Interviewer: A target arginine sits against a serine, a tyrosine, an aspartate and a leucine of a 65-residue minibinder. The target is a bacterial HTH rpiR-type domain-containing protein.

Target sequence: MIMDKLNDVTNSYKKNSTFYILSLFFQEHIHEIPYITMDEVAIRTFVSKSQISKYVRYLDYKTYIDFKDACLEYLESLERRRHDFDVYDNMKDNILNFTNTMIYFLNSLTNSLDYNRLELLIKQLTSANTIYVFAQGDARYLCHQIQTELQVINKNVIICDVDFNHSYDINDNDLLLVLSIDGNTFKYNKRVVKRLEETNGTKWLISCQSNIRFKGKQLHVPIQYEKFNAYFFKYVIDLLILNLKQTY

Starting binder: MTEDEIDALLARFLDDPDAFADEAVLSALYDALLDHRDNPAAMEILDRFADHDDETVLRRPRERR

Computed backbone of the complex, before any changes:
Amino acid sequence: MIMDKLNDVTNSYKKNSTFYILSLFFQEHIHEIPYITMDEVAIRTFVSKSQISKYVRYLDYKTYIDFKDACLEYLESLERRRHDFDVYDNMKDNILNFTNTMIYFLNSLTNSLDYNRLELLIKQLTSANTIYVFAQGDARYLCHQIQTELQVINKNVIICDVDFNHSYDINDNDLLLVLSIDGNTFKYNKRVVKRLEETNGTKWLISCQSNIRFKGKQLHVPIQYEKFNAYFFKYVIDLLILNLKQTY
Amino acid sequence: MTEDEIDALLARFLDDPDAFADEAVLSALYDALLDHRDNPAAMEILDRFADHDDETVLRRPRERR
């Protein structure tokens, strides 16, 4: 999510623009950013605090502190990926531990899943003329999976831009599907959430997080071990696609 | 904010940028621009903020073509 926003600026602006300079600085120094002040950024980049404030708001963060928190979350997510599971002395025990943990939580997920909500979502996706999919960060590749897989059954799927900045002609016969594994869009990107909520048509959110305020219907992926959130989120997406193909 | 309201706000800014020199007023303008990025005139002004400090943007809001 944060790296996508930094890259979007460097893709959109010239090398001598202030926003380009800031994005390049934050990319090069990402490991330091959670621990340095806006004043320190201003000194090192020769960019005023006012422009730094406008830059972070352009990225849909309310404050520099919110931006630093997003950078910290990104770094913590990288560390979690390096050390996702307990490590044993040998490869076979590592593989068995990972596999047995996965099996345990898959069983728990299937026993906890709200099948009535899932069935409603499948029905509404099936009847929608156009499905608009939106995601940021780690969930974004799933938008491409959904588009590719549903094209097989002639469903029209449009992948929305990462900040939902484009005007989408979504009407009552369409469906907006929002994917947010950990709910970070709703925690850190209030402007994006506002744009999503202001759209017409049926809106759905899929997330492992249960406490999200969103003006739309929600399908919760019931997870008891957050290290597996991405796996179980993808599993639920795969189940959704499987059942959409069978009802079509 | 409606498209008519943002168009009116942009017209006011281009006509009298000095009225937006107050930090709170300029911040409110900037937030409005961020909410209307699909408006070409709003995006032109956002691009100026991407390149220039506030003083420069306020001095010449109409020169972006």
């Amino acid at each position: 999510m944060i790296m996508d926003k930094l890259n979007d600026v460097t893709n959109s602006y010239k090398k001598n623009s202030t926003f380009y300079i800031l994005s390049l600085f934050f990319q090069e120094h990402i490991h330091e950013i959670p621990y340095i002040t806006m004043d320190e950024v201003a000194i090192r980049t020769f960019v005023s605090k006012s422009q730094i404030s406008k830059y972070v708001r352009y990225l849909d963060y309310k404050t520099y502190i919110d931006f630093k928190d997003a950078c910290l979350e990104y770094l913590e997510s990288l560390e979690r990926r390096r050390h996702d599971f307990d490590v044993y002395d040998n490869m076979k025990d590592n593989i068995l531990n990972f596999t047995n943990t996965m099996i345990y939580f898959l069983n728990s997920l299937t026993n906890s899943l709200d099948y009535n909500r899932l069935e409603l979502l499948i029905k509404q996706l099936t009847s929608a003329n156009t499905i608009y999919v939106f995601a940021q960060g780690d969930a974004r590749y799933l938008c491409h999976q959904i588009q590719t897989e549903l094209q097989v059954i002639n469903k029209n799927v449009i992948i929305c831009d990462v900040d939902f900045n484009h005007s989408y002609d979504i009407n009552d016969n369409d469906l907006l599907l929002v994917l947010s594994i950990d709910g970070n869009t709703f925690k850190y990107n209030k402007r994006v959430v506002k744009r999503l909520e202001e759209t017409n048509g049926t809106k759905w959110l899929i997330s492992c997080q249960s406490n999200i305020r969103f003006k739309g219907k929600q399908l919760h992926v019931p997870i008891q071990y957050e290290k597996f959130n991405a796996y179980f989120f993808k599993y639920v997406i795969d189940l959704l696609i499987l059942n959409l193909k069978q009802t079509y | 904010m409606t498209e008519d309201e943002i168009d009116a706000l942009l017209a006011r800014f281009l006509d009298d940028p000095d009225a937006f020199a107050d930090e709170a007023v300029l911040s409110a303008l900037y937030d409005a621009l961020l909410d209307h990025r699909d408006n070409p005139a709003a995006m032109e002004i956002l691009d100026r903020f991407a390149d220039h400090d506030d003083e420069t943007v306020l001095r010449r809001p109409r020169e972006r073509r």

How do the two fit together?

Designer: Every structure and binding effect in this ranked series of mutants is computed, not measured. That arginine is the target's R57, which faces binder helix 3 along with its neighbours K54 and Y58. Binder helix 4 meets target Y13, T18 and F19, and the following loop meets target Q51. The starting binder is the current lead.

Interviewer: Is the mutant with D31V, L34Y and F49H predicted to bind worse than the current lead?

Designer: Yes, worse. In helix 3, binder D31 forms salt bridges with target R57 and R191, while L34 rests against both and target Y58. Binder F49, in helix 4, lies against target K54. The mutant docks differently, and none of the replacements holds a steady contact. Their individual effects can't be separated.

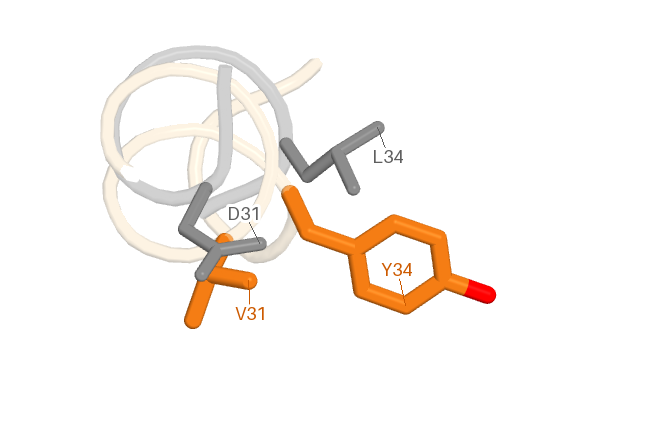
Binder mutations L34Y and D31V, with old side chains gray and new ones orange; target residues, blue in close-ups, are too distant to appear here. The close-ups each come from a single predicted structure, whose polar contacts are dashed; the description keeps to bonds found in a majority of the models.

Interviewer: Choose one label for D38G: beneficial, detrimental or neutral.

Designer: Strongly detrimental, by prediction. Binder D38, in the loop after helix 3, only grazes target N165 and S167, yet the glycine mutant can't be placed reliably. Such faint contacts don't explain so large a loss.

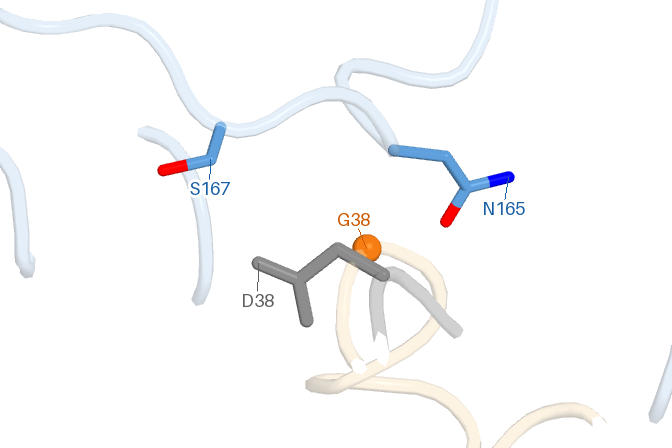
Binder mutation D38G beside target N165 and S167.

Interviewer: Is the D35H mutant going to bind the target worse?

Designer: Yes, it is expected to bind worse. Binder D35, in helix 3, forms a salt bridge with target R191. Histidine removes the negative charge and the docking becomes uncertain, though that doesn't establish charge as the cause.

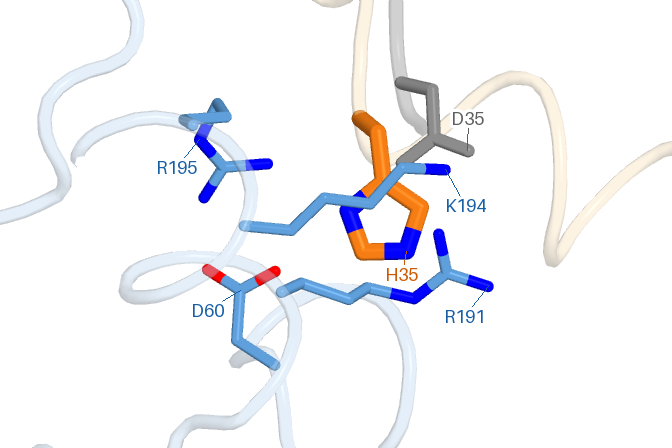
Binder mutation D35H with target D60, R191, K194 and R195.

Interviewer: Does Y30N disrupt the binder's association with the target?

Designer: Yes, predicted association is severely disrupted. Binder Y30, in helix 3, lies against target K54 and R57 and hydrogen-bonds to the K54 backbone. With asparagine, no convincing arrangement emerges. It is probably too short to cover those long side chains and reach the backbone as tyrosine does.

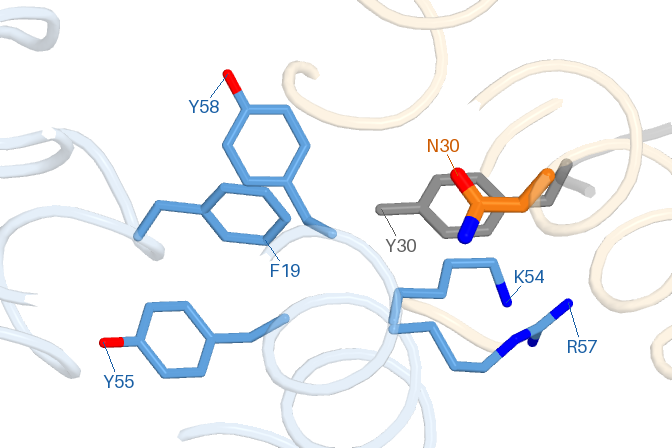
Binder mutation Y30N with target F19, K54, Y55, R57 and Y58.

Interviewer: Is the A50L mutant worse at binding than the current lead?

Designer: Yes, far worse in the prediction. Binder A50, in helix 4, nestles against target Y13 and F19, and its backbone hydrogen-bonds to the backbone of target T18 and F19. The leucine mutant has no dependable placement. Where main chains approach so closely, there is likely room for little beyond a methyl group.

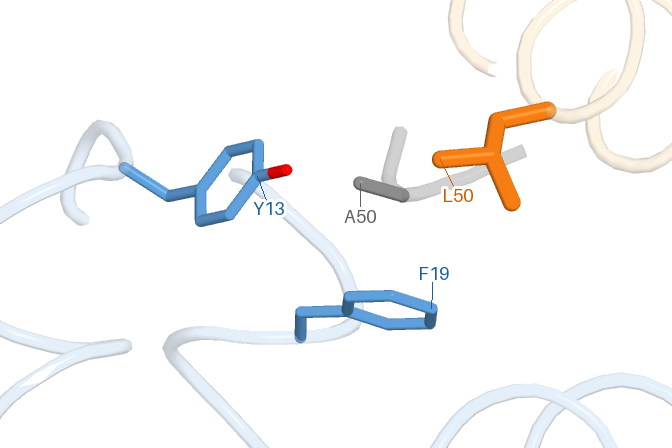
Binder mutation A50L beside target Y13 and F19.

Interviewer: Which label fits D38G, L46I and D51H together: beneficial, detrimental or neutral?

Designer: Beneficial, as computed, and this becomes the current lead. In helix 4, binder L46 has no lasting contact, whereas I46 rests against target Y58. Binder D51 makes a backbone hydrogen bond to target T18, whereas H51 lies against target Y13 and S17. Binder G38 just brushes target N165 and H166. Binder R37 also gains packing against target Y58 and a salt bridge with target D163.

Closer packing around the target's tyrosines may be the benefit, but no single mutation can take the credit. D38G fares badly alone, so its partners apparently offset or change its effect.

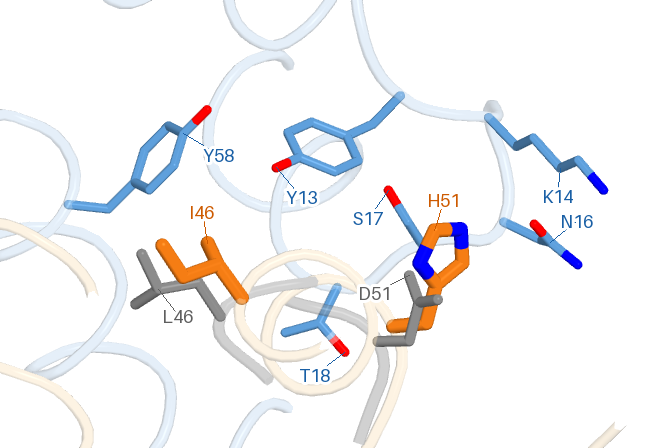
Binder mutations D51H and L46I with target residues including Y13, S17, T18 and Y58.

Interviewer: Is adding D35T going to make binding worse?

Designer: No, predicted binding is better, and D35T joins the current lead. Binder D35 pairs with target R191 and R195 in this background, while T35 has no persistent contact. Binder H51 gains a backbone hydrogen bond to target T18, and binder R37 loses its bridge to target D163. The salt bridges at position 35 thus seem dispensable here. The contacts don't settle why threonine helps while histidine, in the starting background, hurts.

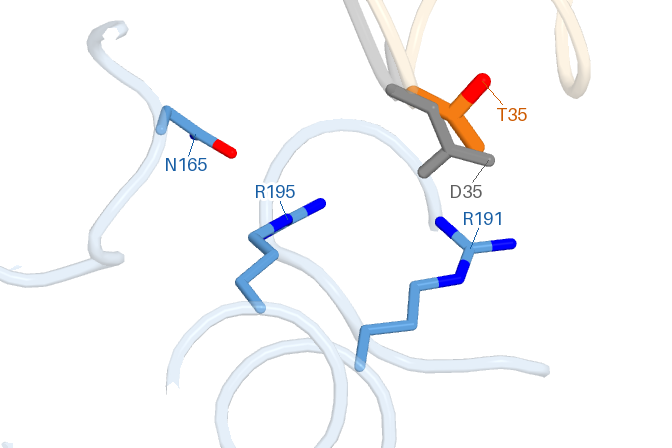
Binder mutation D35T with target N165, R191 and R195.

Interviewer: Do S27W, Y30R and H51L together disrupt association?

Designer: Yes, modelled association suffers greatly. Binder S27, in helix 3, loses its hydrogen bond to target R57, and the contacts of binder Y30 and H51 go too. The binder shifts position, with none of the new residues steadily engaged. An arginine beside target K54 and R57 could be repelled, but this mutant doesn't isolate that effect.

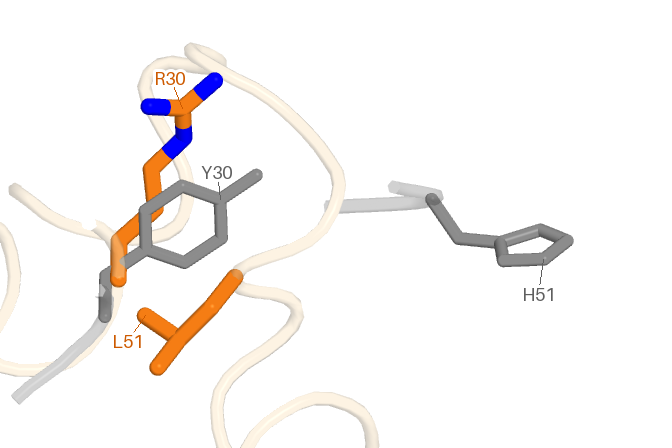
Binder mutations Y30R and H51L, with no target residue near enough to draw.

Interviewer: Does the D53P mutant bind worse than the current lead?

Designer: Yes, it is predicted to be far worse. Binder D53, in the loop before helix 5, leans on target Q51, which proline only skims. Proline restricts the backbone and lacks an amide hydrogen, so it may also distort the loop.

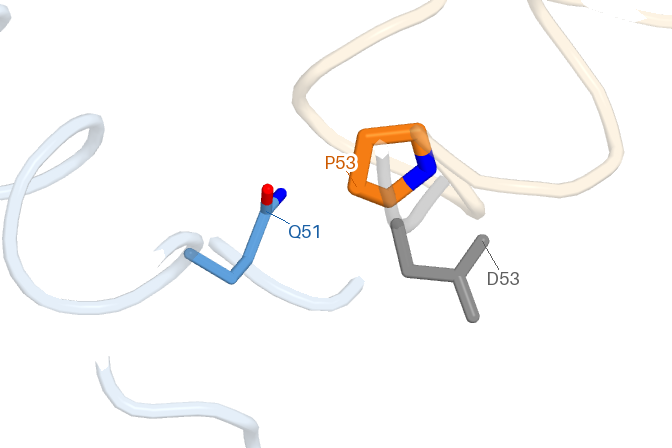
Binder mutation D53P beside target Q51.

Interviewer: Would you call A50M beneficial, detrimental or neutral?

Designer: Detrimental, by a large computed margin. Alanine's snug fit against target Y13 and F19 gives way to uncertain docking. Methionine is more flexible than leucine but also fares badly, which suggests that size is the problem.

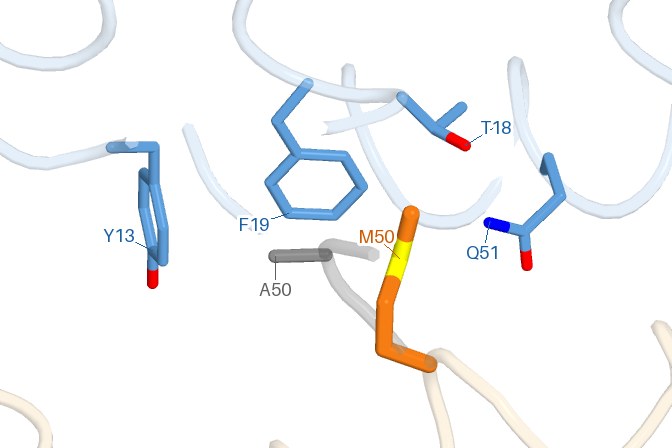
Binder mutation A50M with target Y13, T18, F19 and Q51.

Interviewer: Is the L10I mutant going to bind the target worse?

Designer: No, it is expected to bind better, and it becomes the current lead. Binder position 10 is in helix 1, where neither residue steadily touches the target, so contacts don't explain the gain. A change in the binder's internal packing is one possibility.

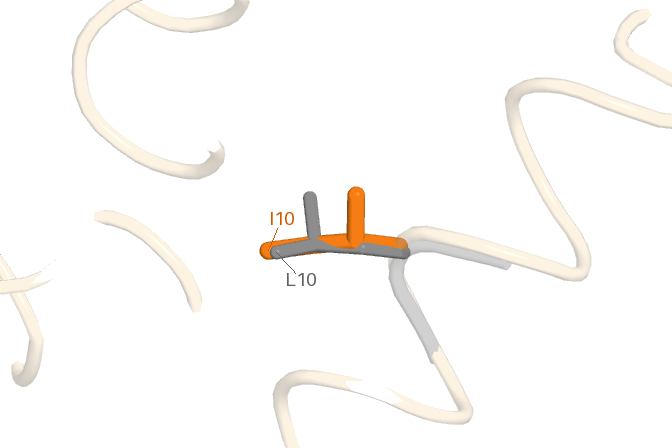
Binder mutation L10I, with no target residue near enough to draw.

Interviewer: Does combining Y30T, L34R and D53L disrupt association?

Designer: Yes, severely, by prediction. In the current lead, binder Y30 and L34 cover target K54, R57 and Y58 between them, and binder D53 meets target Q51. The mutant can't be docked with confidence. Losing the aromatic ring, adding positive charge near target R57 and making the loop more hydrophobic could each contribute.

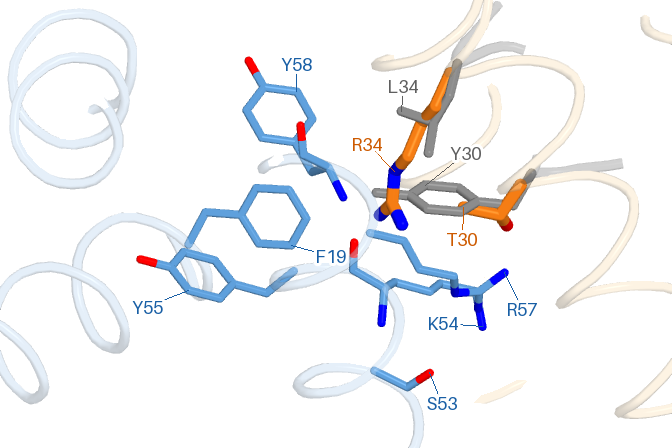
Binder mutations Y30T and L34R with target residues including K54, R57 and Y58.

Interviewer: Is the mutant with S27K, D31T and R37E worse at binding than the current lead?

Designer: Yes, far worse as modelled. Binder S27 and D31 hold target R57 through a hydrogen bond and a salt bridge. Binder R37, in the loop, pairs with target D60, lies against target Y58 and hydrogen-bonds to its backbone. The mutant sits differently, and its new residues find no stable partners. Lysine near target R57 and glutamate near target D60 would bring like charges together, a plausible but unisolated cause.

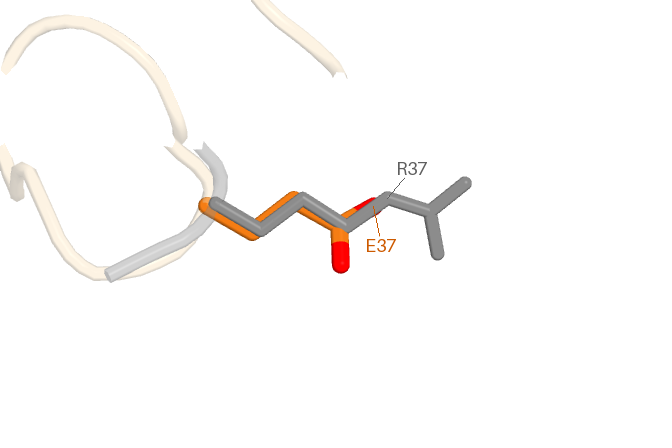
Binder mutation R37E, with no target residue near enough to draw.

Interviewer: Choose a label for H52T: beneficial, detrimental or neutral.

Designer: Strongly detrimental in the prediction. At this binder loop position, threonine keeps histidine's backbone hydrogen bond to target Q51, but its neighbours change. Binder F49 and A50 gain backbone hydrogen bonds to target Q51 and T18, respectively, while binder H51 loses its bond to T18 and binder D53 stops resting on Q51. The loop may settle less favorably, though that exchange hardly explains the size of the drop.

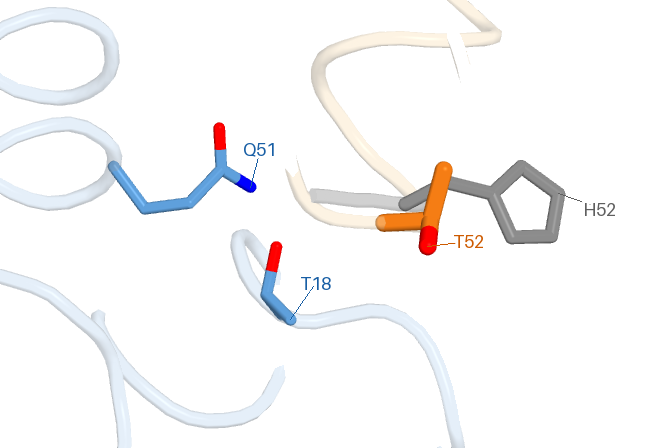
Binder mutation H52T with target T18 and Q51.

Interviewer: Is the D53Y mutant going to bind worse?

Designer: Yes, predicted binding is much worse. Aspartate sits against target Q51, whereas the tyrosine mutant has no trustworthy placement. Taken with proline, this suggests that a small polar residue suits the turn, perhaps because aspartate can stabilize the start of a helix.

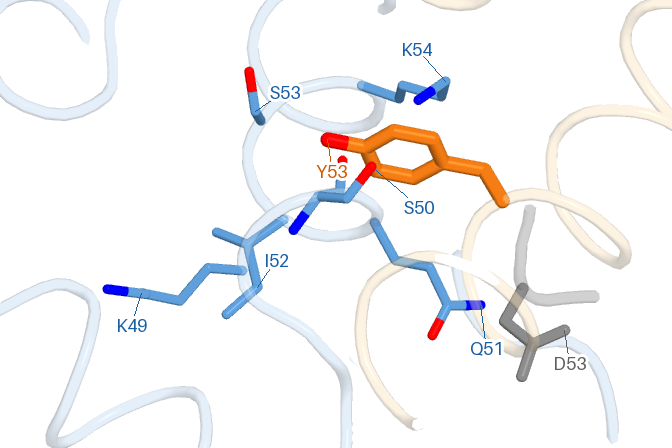
Binder mutation D53Y with target residues K49 through K54.

Interviewer: Which design ranks highest overall?

Designer: The one carrying L10I, D35T, D38G, L46I and D51H. It is predicted to bind far better than the start, with a confidently modelled interface.

Its sequence: MTEDEIDALIARFLDDPDAFADEAVLSALYDALLTHRGNPAAMEIIDRFAHHDDETVLRRPRERR

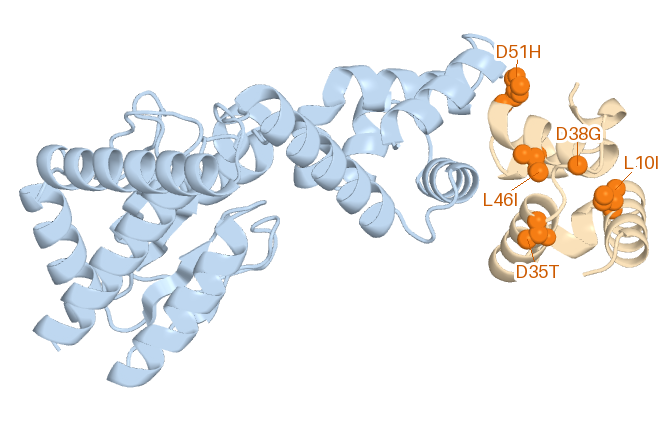
The whole final complex, with the target pale blue, the binder pale orange and side chains that differ from the start as orange spheres.

Interviewer: What does this target want from a binder?

Designer: The predictions favor aromatic and aliphatic cover for target K54, R57 and Y58, supplied by binder Y30, L34, I46 and F49. Complementary polar groups surround that patch: binder S27 and D31 for target R57, binder R37 for target D60, and binder D54 for target S50 and K54.

Against target Y13, T18 and F19, they favor a small alanine at binder position 50, with binder D47 and H51 alongside. At target Q51, they favor keeping binder H52 and D53. They argue against bulk at position 50, shortening Y30, altering that loop and, less certainly, placing like charges opposite target R57 or D60.